# Reshaping a minibinder for a MaoC-like protein

The starting design is a 90-residue minibinder with four helices and a short strand, set against a MaoC-like domain-containing protein from Actinomycetes. Every structure and binding change described here is computed, not measured.

Target: MTTTSPISVGTQLPAVARQPDATQLFIYSAAAWNAHRIHIHREQARAEGHRDLVVQGSLQGAWLADLAASWAGEHGRVRRVHFRNTGTAYVDEELTVSGEVTAVRMLPDGCTEAELALQVAGPDGVTAKGGATVVLPAGEQQ

Starting design: DDFFFLLAYALGDLGDGDDYDKDLDNDEDFFVLIALIEIARFLPDPELLRRFRRFLLSRVRDFFRAFFGYYGDDFDESYFDELIREFEKR

This is the structural model for those sequences.
């Protein structure tokens, strides 16, 4: 056995903690041109039944994409990203962005294609689920 | 300002992000991925906020004018300076 380890189903991506505050959510809304008041106006969010400001769905998508791209590394390539929100993430709460390799195959050119299952989870459970398809040079480790 | 304009344009009609599925086989989709990654990395970094202060202020002013100006909420440089100062305290 060589000193390198191949990528396999079940490989866990290093988890990343996120904890956005109201200032970050506001800047994100302005940057993304997303004016929904539940992200930036606390009283409105509570009037709609949320305990506090709601983290944007697309920001959670950005976290998933970043995890996949970071895992793919400089010589890897993300071919696909998908996600959907399955719960509500809230301002000032710690959220965990995590992932797992669910499939691996060798492409005709010798590169390795990996499927990733990705998620964001907060204190109440999973708030976003998604995945990515990543292509890595043959024999590469992450 | 070009970075934030491209970012807003690429993300402007994503809606709330409830369902997103993108194959990244062309340049337009690649820019969306780049924009998502940069957002994820950019927001917690007070130095990047300070570096891009003029662009962020202009973007935030346009945003407030477009969506909140009816309520008489003036948006000026002091508000943005306060956001940056709050970031720097952390």
């Amino acid at each position: 056995m060589t000193t390198t380890s191949p990528i396999s189903v079940g490989t866990q991506l290093p988890a990343v903690a996120r904890q956005p505050d109201a200032t970050q959510l506001f800047i994100y809304s302005a940057a993304a041109w997303n004016a929904h008041r539940i992200h930036i106006h606390r009283e409105q969010a509570r009037a709609e039944g949320h305990r506090d400001l709601v983290v944007q769905g697309s920001l959670q998508g950005a976290w998933l994409a970043d995890l996949a791209a970071s895992w793919a590394g400089e010589h890897g390539r993300v071919r696909r990203v998908h996600f959907r929100n399955t719960g509500t993430a809230y301002v000032d709460e710690e959220l965990t962005v995590s992932g797992e390799v669910t499939a691996v195959r060798m492409l005709p050119d010798g590169c390795t294609e990996a499927e990733l299952a990705l998620q964001v989870a907060g204190p109440d459970g999973v708030t976003a689920k998604g995945g990515a398809t990543v292509v890595l040079p043959a024999g590469e480790q992450q | 300002d070009d970075f934030f304009f491209l970012l807003a344009y690429a993300l402007g009609d994503l809606g709330d992000g409830d369902d997103y599925d993108k194959d990244l086989d062309n340049d337009e989709d690649f820019f969306v991925l780049i924009a998502l990654i940069e957002i994820a990395r950019f927001l917690p970094d007070p130095e990047l906020l300070r570096r891009f202060r003029r662009f962020l202020l202009s973007r935030v002013r346009d945003f407030f004018r477009a969506f909140f100006g009816y309520y008489g909420d003036d948006f000026d440089e002091s508000y943005f300076d306060e956001l940056i100062r709050e970031f720097e305290k952390r």

The binder's strand pairs with the target strand around Val81 and Phe83. Its second helix lies against target Ala62, Ala65 and Asp66, while its third settles binder Phe63 beside target Trp33. Below, residues belong to the binder unless marked as the target's.

1. Could Leu43Ala, Phe63Leu and Phe67Ile give the binder a tighter hold? Result: No, a much looser predicted hold. Leu43 had rested against target Ile27 and Tyr28, and both phenylalanines against target Trp33. The mutant cannot be placed reliably, perhaps because two hydrophobic patches shrink at once.

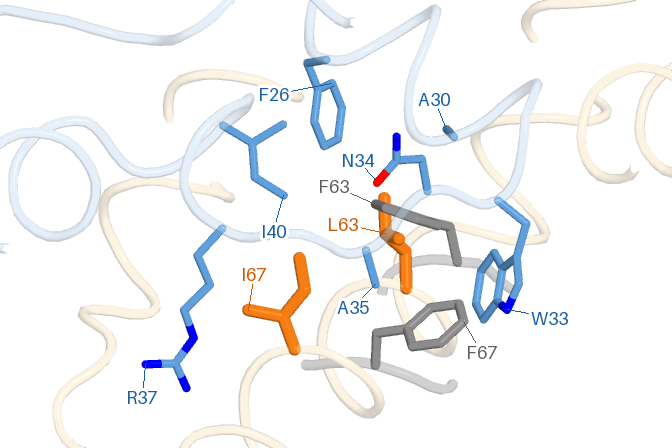
Phe63Leu and Phe67Ile near target Trp33 and Ala35, with old side chains gray, new ones orange and target residues blue. Dashes in these pictures mark polar contacts in a single prediction; the text goes by what most predictions agree on, which may be fewer bonds.

2. Does Pro44Arg strengthen binding? Result: Yes, predicted binding strengthens. Proline only grazed target Gln24, whereas arginine reaches from this loop to form a salt bridge with target Asp66. That pairing may outweigh the nearby positive charge of target Arg18 and the loss of some backbone hydrogen bonds. This becomes the working design.

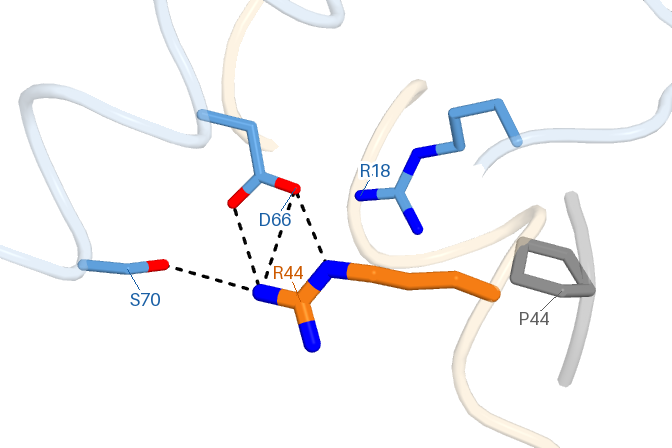
Pro44Arg with target Arg18, Asp66 and Ser70.

3. Would you expect Leu24Phe, Leu43Ala and Asp62Tyr to push affinity up or down? Result: Down, by prediction. The binder shifts, with Phe24 lying along target Arg79 to Val81 and Tyr62 still meeting target Trp33. Ala43 touches target Gln24 instead of Ile27 and Tyr28, a plausible loss of hydrophobic burial.

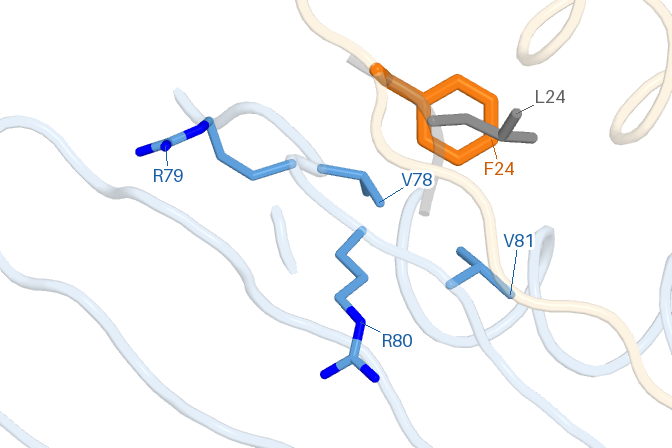
Leu24Phe beside target Val78 through Val81.

4. Could Asp19Glu, Tyr20His, Lys22Phe and Leu43Ile tighten the hold? Result: Yes, the modelled hold is tighter. The longer Glu19 gains a salt bridge with target Arg84. The strand changes register: positions 20 and 22 now pair with target Phe83 and Val81 rather than Asn85 and Phe83. Ile43 keeps leucine's contacts and adds target Gln24 and Leu59. Any of these may help, and all four swaps carry forward.

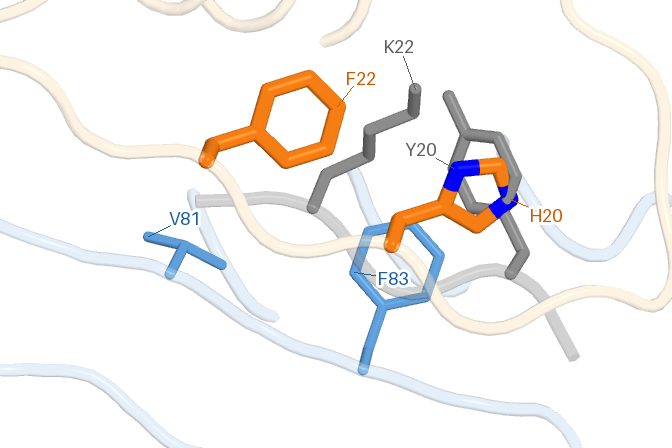
Tyr20His and Lys22Phe with target Val81 and Phe83.

5. Do His20Gln, Phe22Tyr and Asp25Tyr strengthen binding? Result: No, computed binding gets much weaker. The binder moves, losing backbone bonds to target Phe83 and Val81 and Asp25's salt bridge to target Arg79. None of the replacements finds a steady partner, suggesting that the strand pairing comes undone.

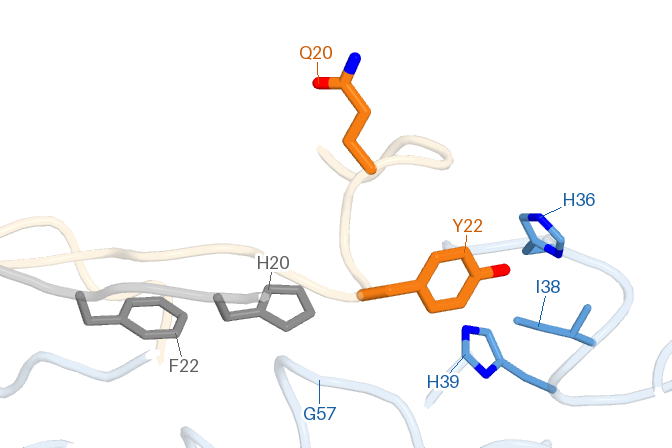
Phe22Tyr and His20Gln with target His36, Ile38, His39 and Gly57.

6. Which way do Asp25Asn, Leu56Met and Val60Ala push affinity? Result: Down, in the prediction. Neutral Asn25 gives up the salt bridge with target Arg79. In the third helix, the smaller Ala60 keeps target Phe26 but loses Ala30. Met56 gains contact with target Ala31, apparently too little to compensate.

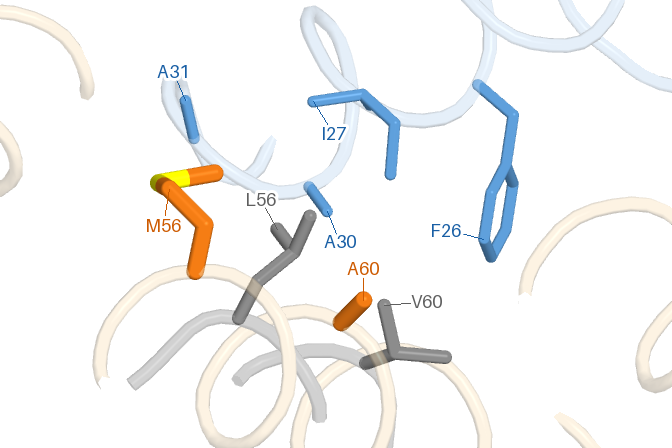
Val60Ala and Leu56Met near target Phe26, Ala30 and Ala31.

7. Could Phe4Ser, Gly15Asp and Asp74Gly give a tighter hold? Result: Yes, a tighter predicted hold. Phe4 had no steady partner, but Ser4 sits against target Tyr28. The binder shifts, bringing Phe3 onto target Ala65 and Asp66, and Phe5 onto target Gln24. Neither loop residue, Asp15 or Gly74, makes lasting contact. A smaller residue 4 may let the first helix settle in, though that swap is never tested alone. All three join the working design.

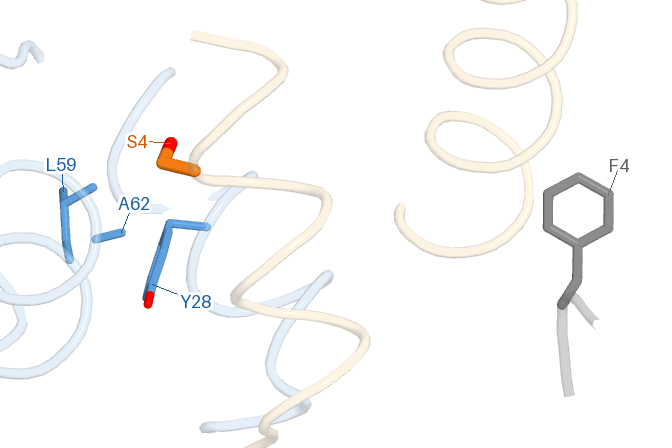
Phe4Ser with target Tyr28, Leu59 and Ala62.

8. Do Asp16Asn, Phe22Tyr, Phe63Met and Phe64Leu strengthen binding? Result: No, modelled binding weakens. Asn16 drops a hydrogen bond to the backbone of target Gly57, and Met63 misses target Asn34 and Ile40, which the broader ring reached. Tyr22 and Leu64 preserve existing contacts, but Phe3 and Ser4 lose theirs as the binder moves.

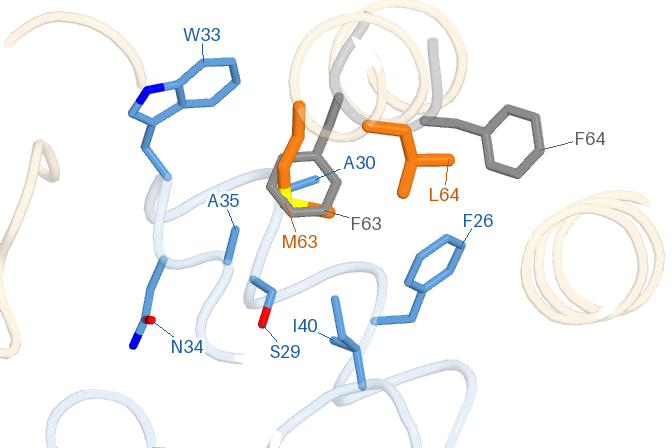
Phe63Met and Phe64Leu near target Phe26, Trp33 and Ile40.

9. Do Phe5Gln, Gly12Ala, Val60Ile and Phe67Met send affinity up or down? Result: Predicted affinity falls sharply. Polar Gln5 abandons target Gln24, Ile27 and Tyr28, probably loosening the first helix. Ile60 loses target Phe26 and Ala30, Met67 trades target Trp33 for Arg37 and Ile40, and Ala12 finds no partner.

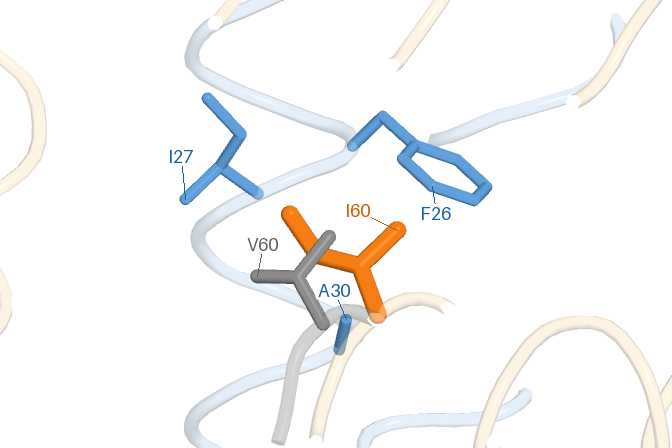
Val60Ile with target Phe26, Ile27 and Ala30.

10. Could Gly17Asp, Leu33Val and Asp62Ala tighten the hold? Result: No, the computed hold is looser. Positions 17 and 33, previously unengaged, only brush the target, while Ala62 retains little of aspartate's contact with target Trp33. Phe3 and Ser4 also lose contacts, a shift these local changes do not readily explain.

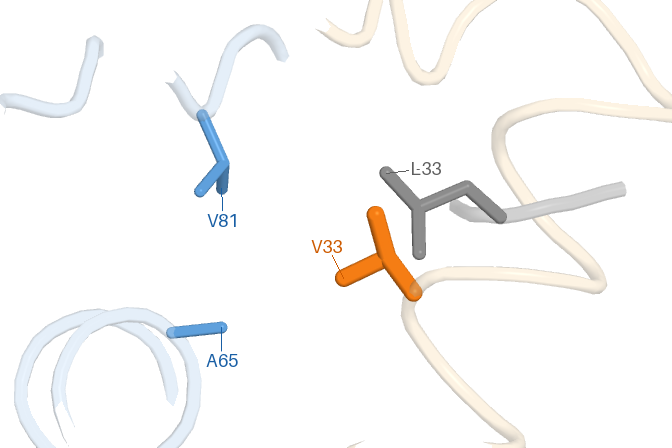
Leu33Val near target Ala65 and Val81.

11. Do Ala8Phe, Asp23Asn, Leu56Arg and Tyr70His strengthen binding? Result: No, predicted binding is far weaker. Ala8 fitted against target Tyr28, Ala31 and Ala32; phenylalanine, perhaps too bulky there, meets target Trp33 instead. Asn23 loses the salt bridge to target Arg80, Arg56 leaves target Ile27, and His70 lets go of target Ala35 and Arg37.

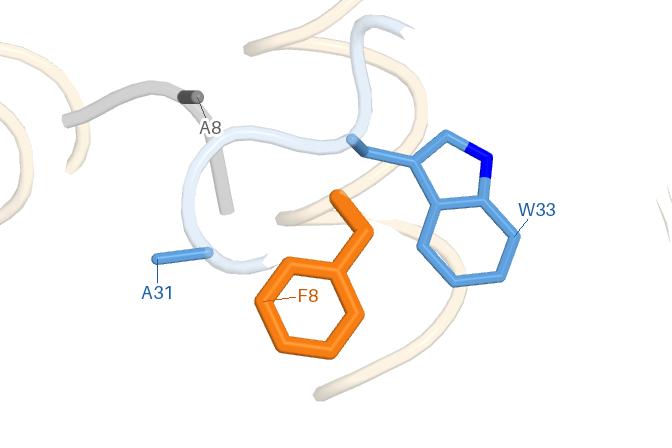
Ala8Phe with target Ala31 and Trp33.

12. Would you guess that Phe3Asp, Phe64Ile and Tyr70Trp push affinity up or down? Result: Down, as modelled. Phe3 lay against target Ala65 and Asp66, but Asp3 disengages, possibly repelled by the like charge. Ile64 still meets target Phe26. Trp70 keeps target Ala35 and gains Trp33, while the hydrogen bond to target Arg37 disappears.

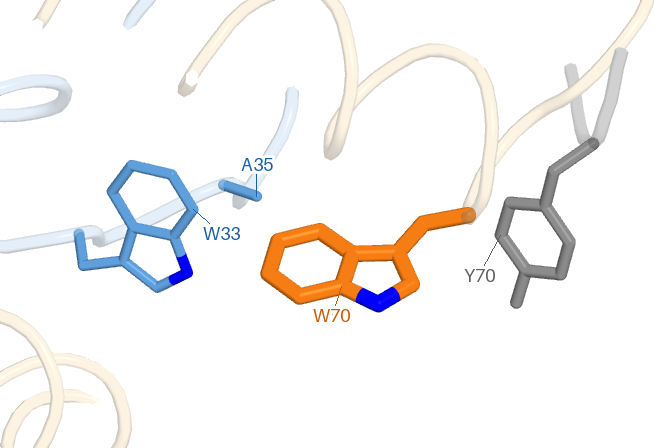
Tyr70Trp beside target Trp33 and Ala35.

13. Could Asp13Arg, Leu14Ser, Asp62Gly and Arg90Glu give a tighter hold? Result: No, a far looser hold is predicted. The loop at positions 13 and 14 releases target Ala32, Asn34 and Ser58. Gly62 loses target Trp33 and may destabilize its own helix. Reversing the charge at position 90 removes a salt bridge with target Asp21.

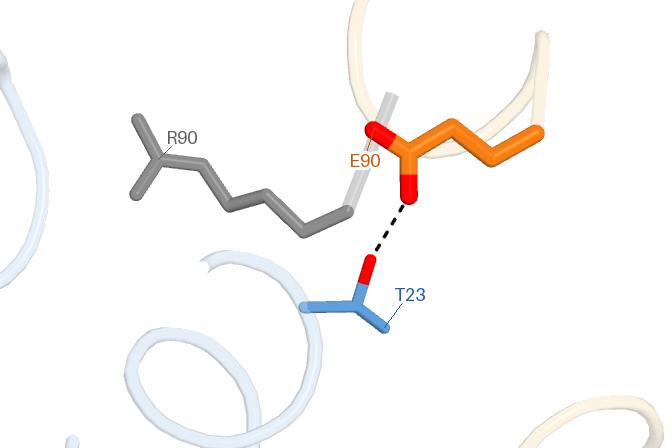
Arg90Glu near target Thr23.

14. Do Asp1His, Asp16Ser, Asp21Tyr and Tyr70Glu strengthen binding? Result: No, computed binding weakens greatly. Tyr21 stays against target His82 but cannot replace the salt bridge to target Arg80. Ser16 loses the hydrogen bond to target Gly57. Glu70 keeps its backbone bond to target Arg37 without the ring's packing, and position 1 sheds only glancing contacts.

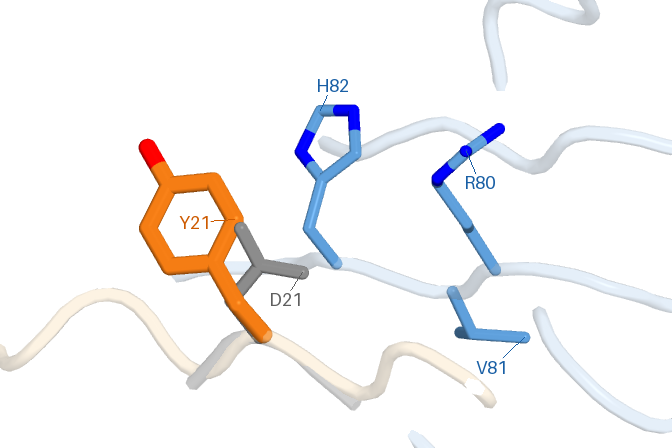
Asp21Tyr with target Arg80, Val81 and His82.

15. Does Asp18Glu push affinity up or down? Result: Neither, the prediction suggests. Asp18 only skimmed target Phe83 and Arg84, and Glu18 has no steady partner. Nearby in the loop, Asp15 gains bonds to target Gly57 and Ser58 as Leu14 and Asp16 lose contact, perhaps an even trade. The working design keeps Asp18.

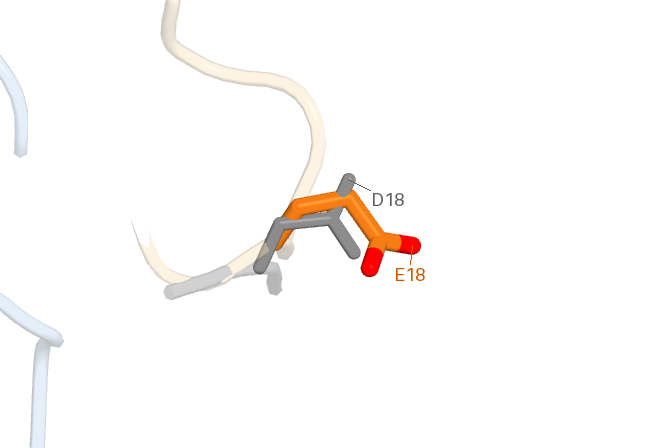
Asp18Glu, with no target residue close enough to draw.

16. Could Asp25Leu, Arg41Gln and Phe63Leu tighten the hold? Result: No, the expected hold is much looser. Asp25 had paired with target Arg79, Arg41 had bonded to the backbone of target Gly73 and Gly76, and Phe63 had filled the patch around target Trp33. No dependable placement emerges, so the damage cannot be traced to one swap.

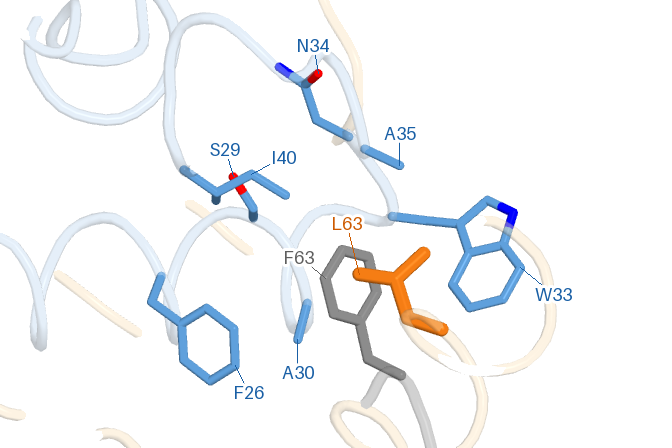
Phe63Leu among target Phe26, Ala30, Trp33 and Ile40.

The best design is mutant 7, predicted to bind far better than the start. It carries Pro44Arg, Asp19Glu, Tyr20His, Lys22Phe, Leu43Ile, Phe4Ser, Gly15Asp and Asp74Gly.

Final design: DDFSFLLAYALGDLDDGDEHDFDLDNDEDFFVLIALIEIARFIRDPELLRRFRRFLLSRVRDFFRAFFGYYGDGFDESYFDELIREFEKR

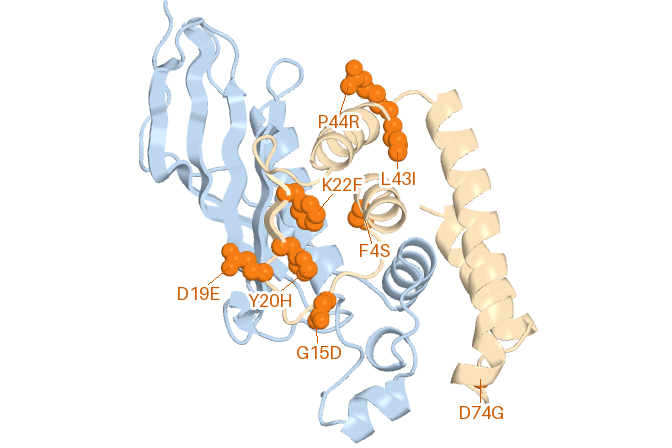
The final complex, with the target pale blue, the binder pale orange and side chains that differ from the start as orange spheres.

So what does this target want? Most swaps come in groups, so preferences at single positions remain inferences. The predictions favor a strand paired backbone to backbone with the target's, with acids at binder positions 19, 21, 23 and 25 facing target Arg84, Arg80 and Arg79. In the first helix, they favor aromatic Phe3 and Phe5, with small residues at 4 and 8 against target Tyr28.

Across the target surface from Phe26 to Ile40, they favor the binder's rings at Phe63, Phe67 and Tyr70, supported by compact Val60 and by Asp62. Arginine at 44 is the one gain isolated by a single swap, although its salt bridge moves to target Glu74 in the final design. Arg90 similarly pairs with target Asp21.

The predictions argue against neutralizing the acids along the strand, replacing the third helix's phenylalanines with aliphatic side chains, putting polar residues at 3 or 5, and crowding position 8.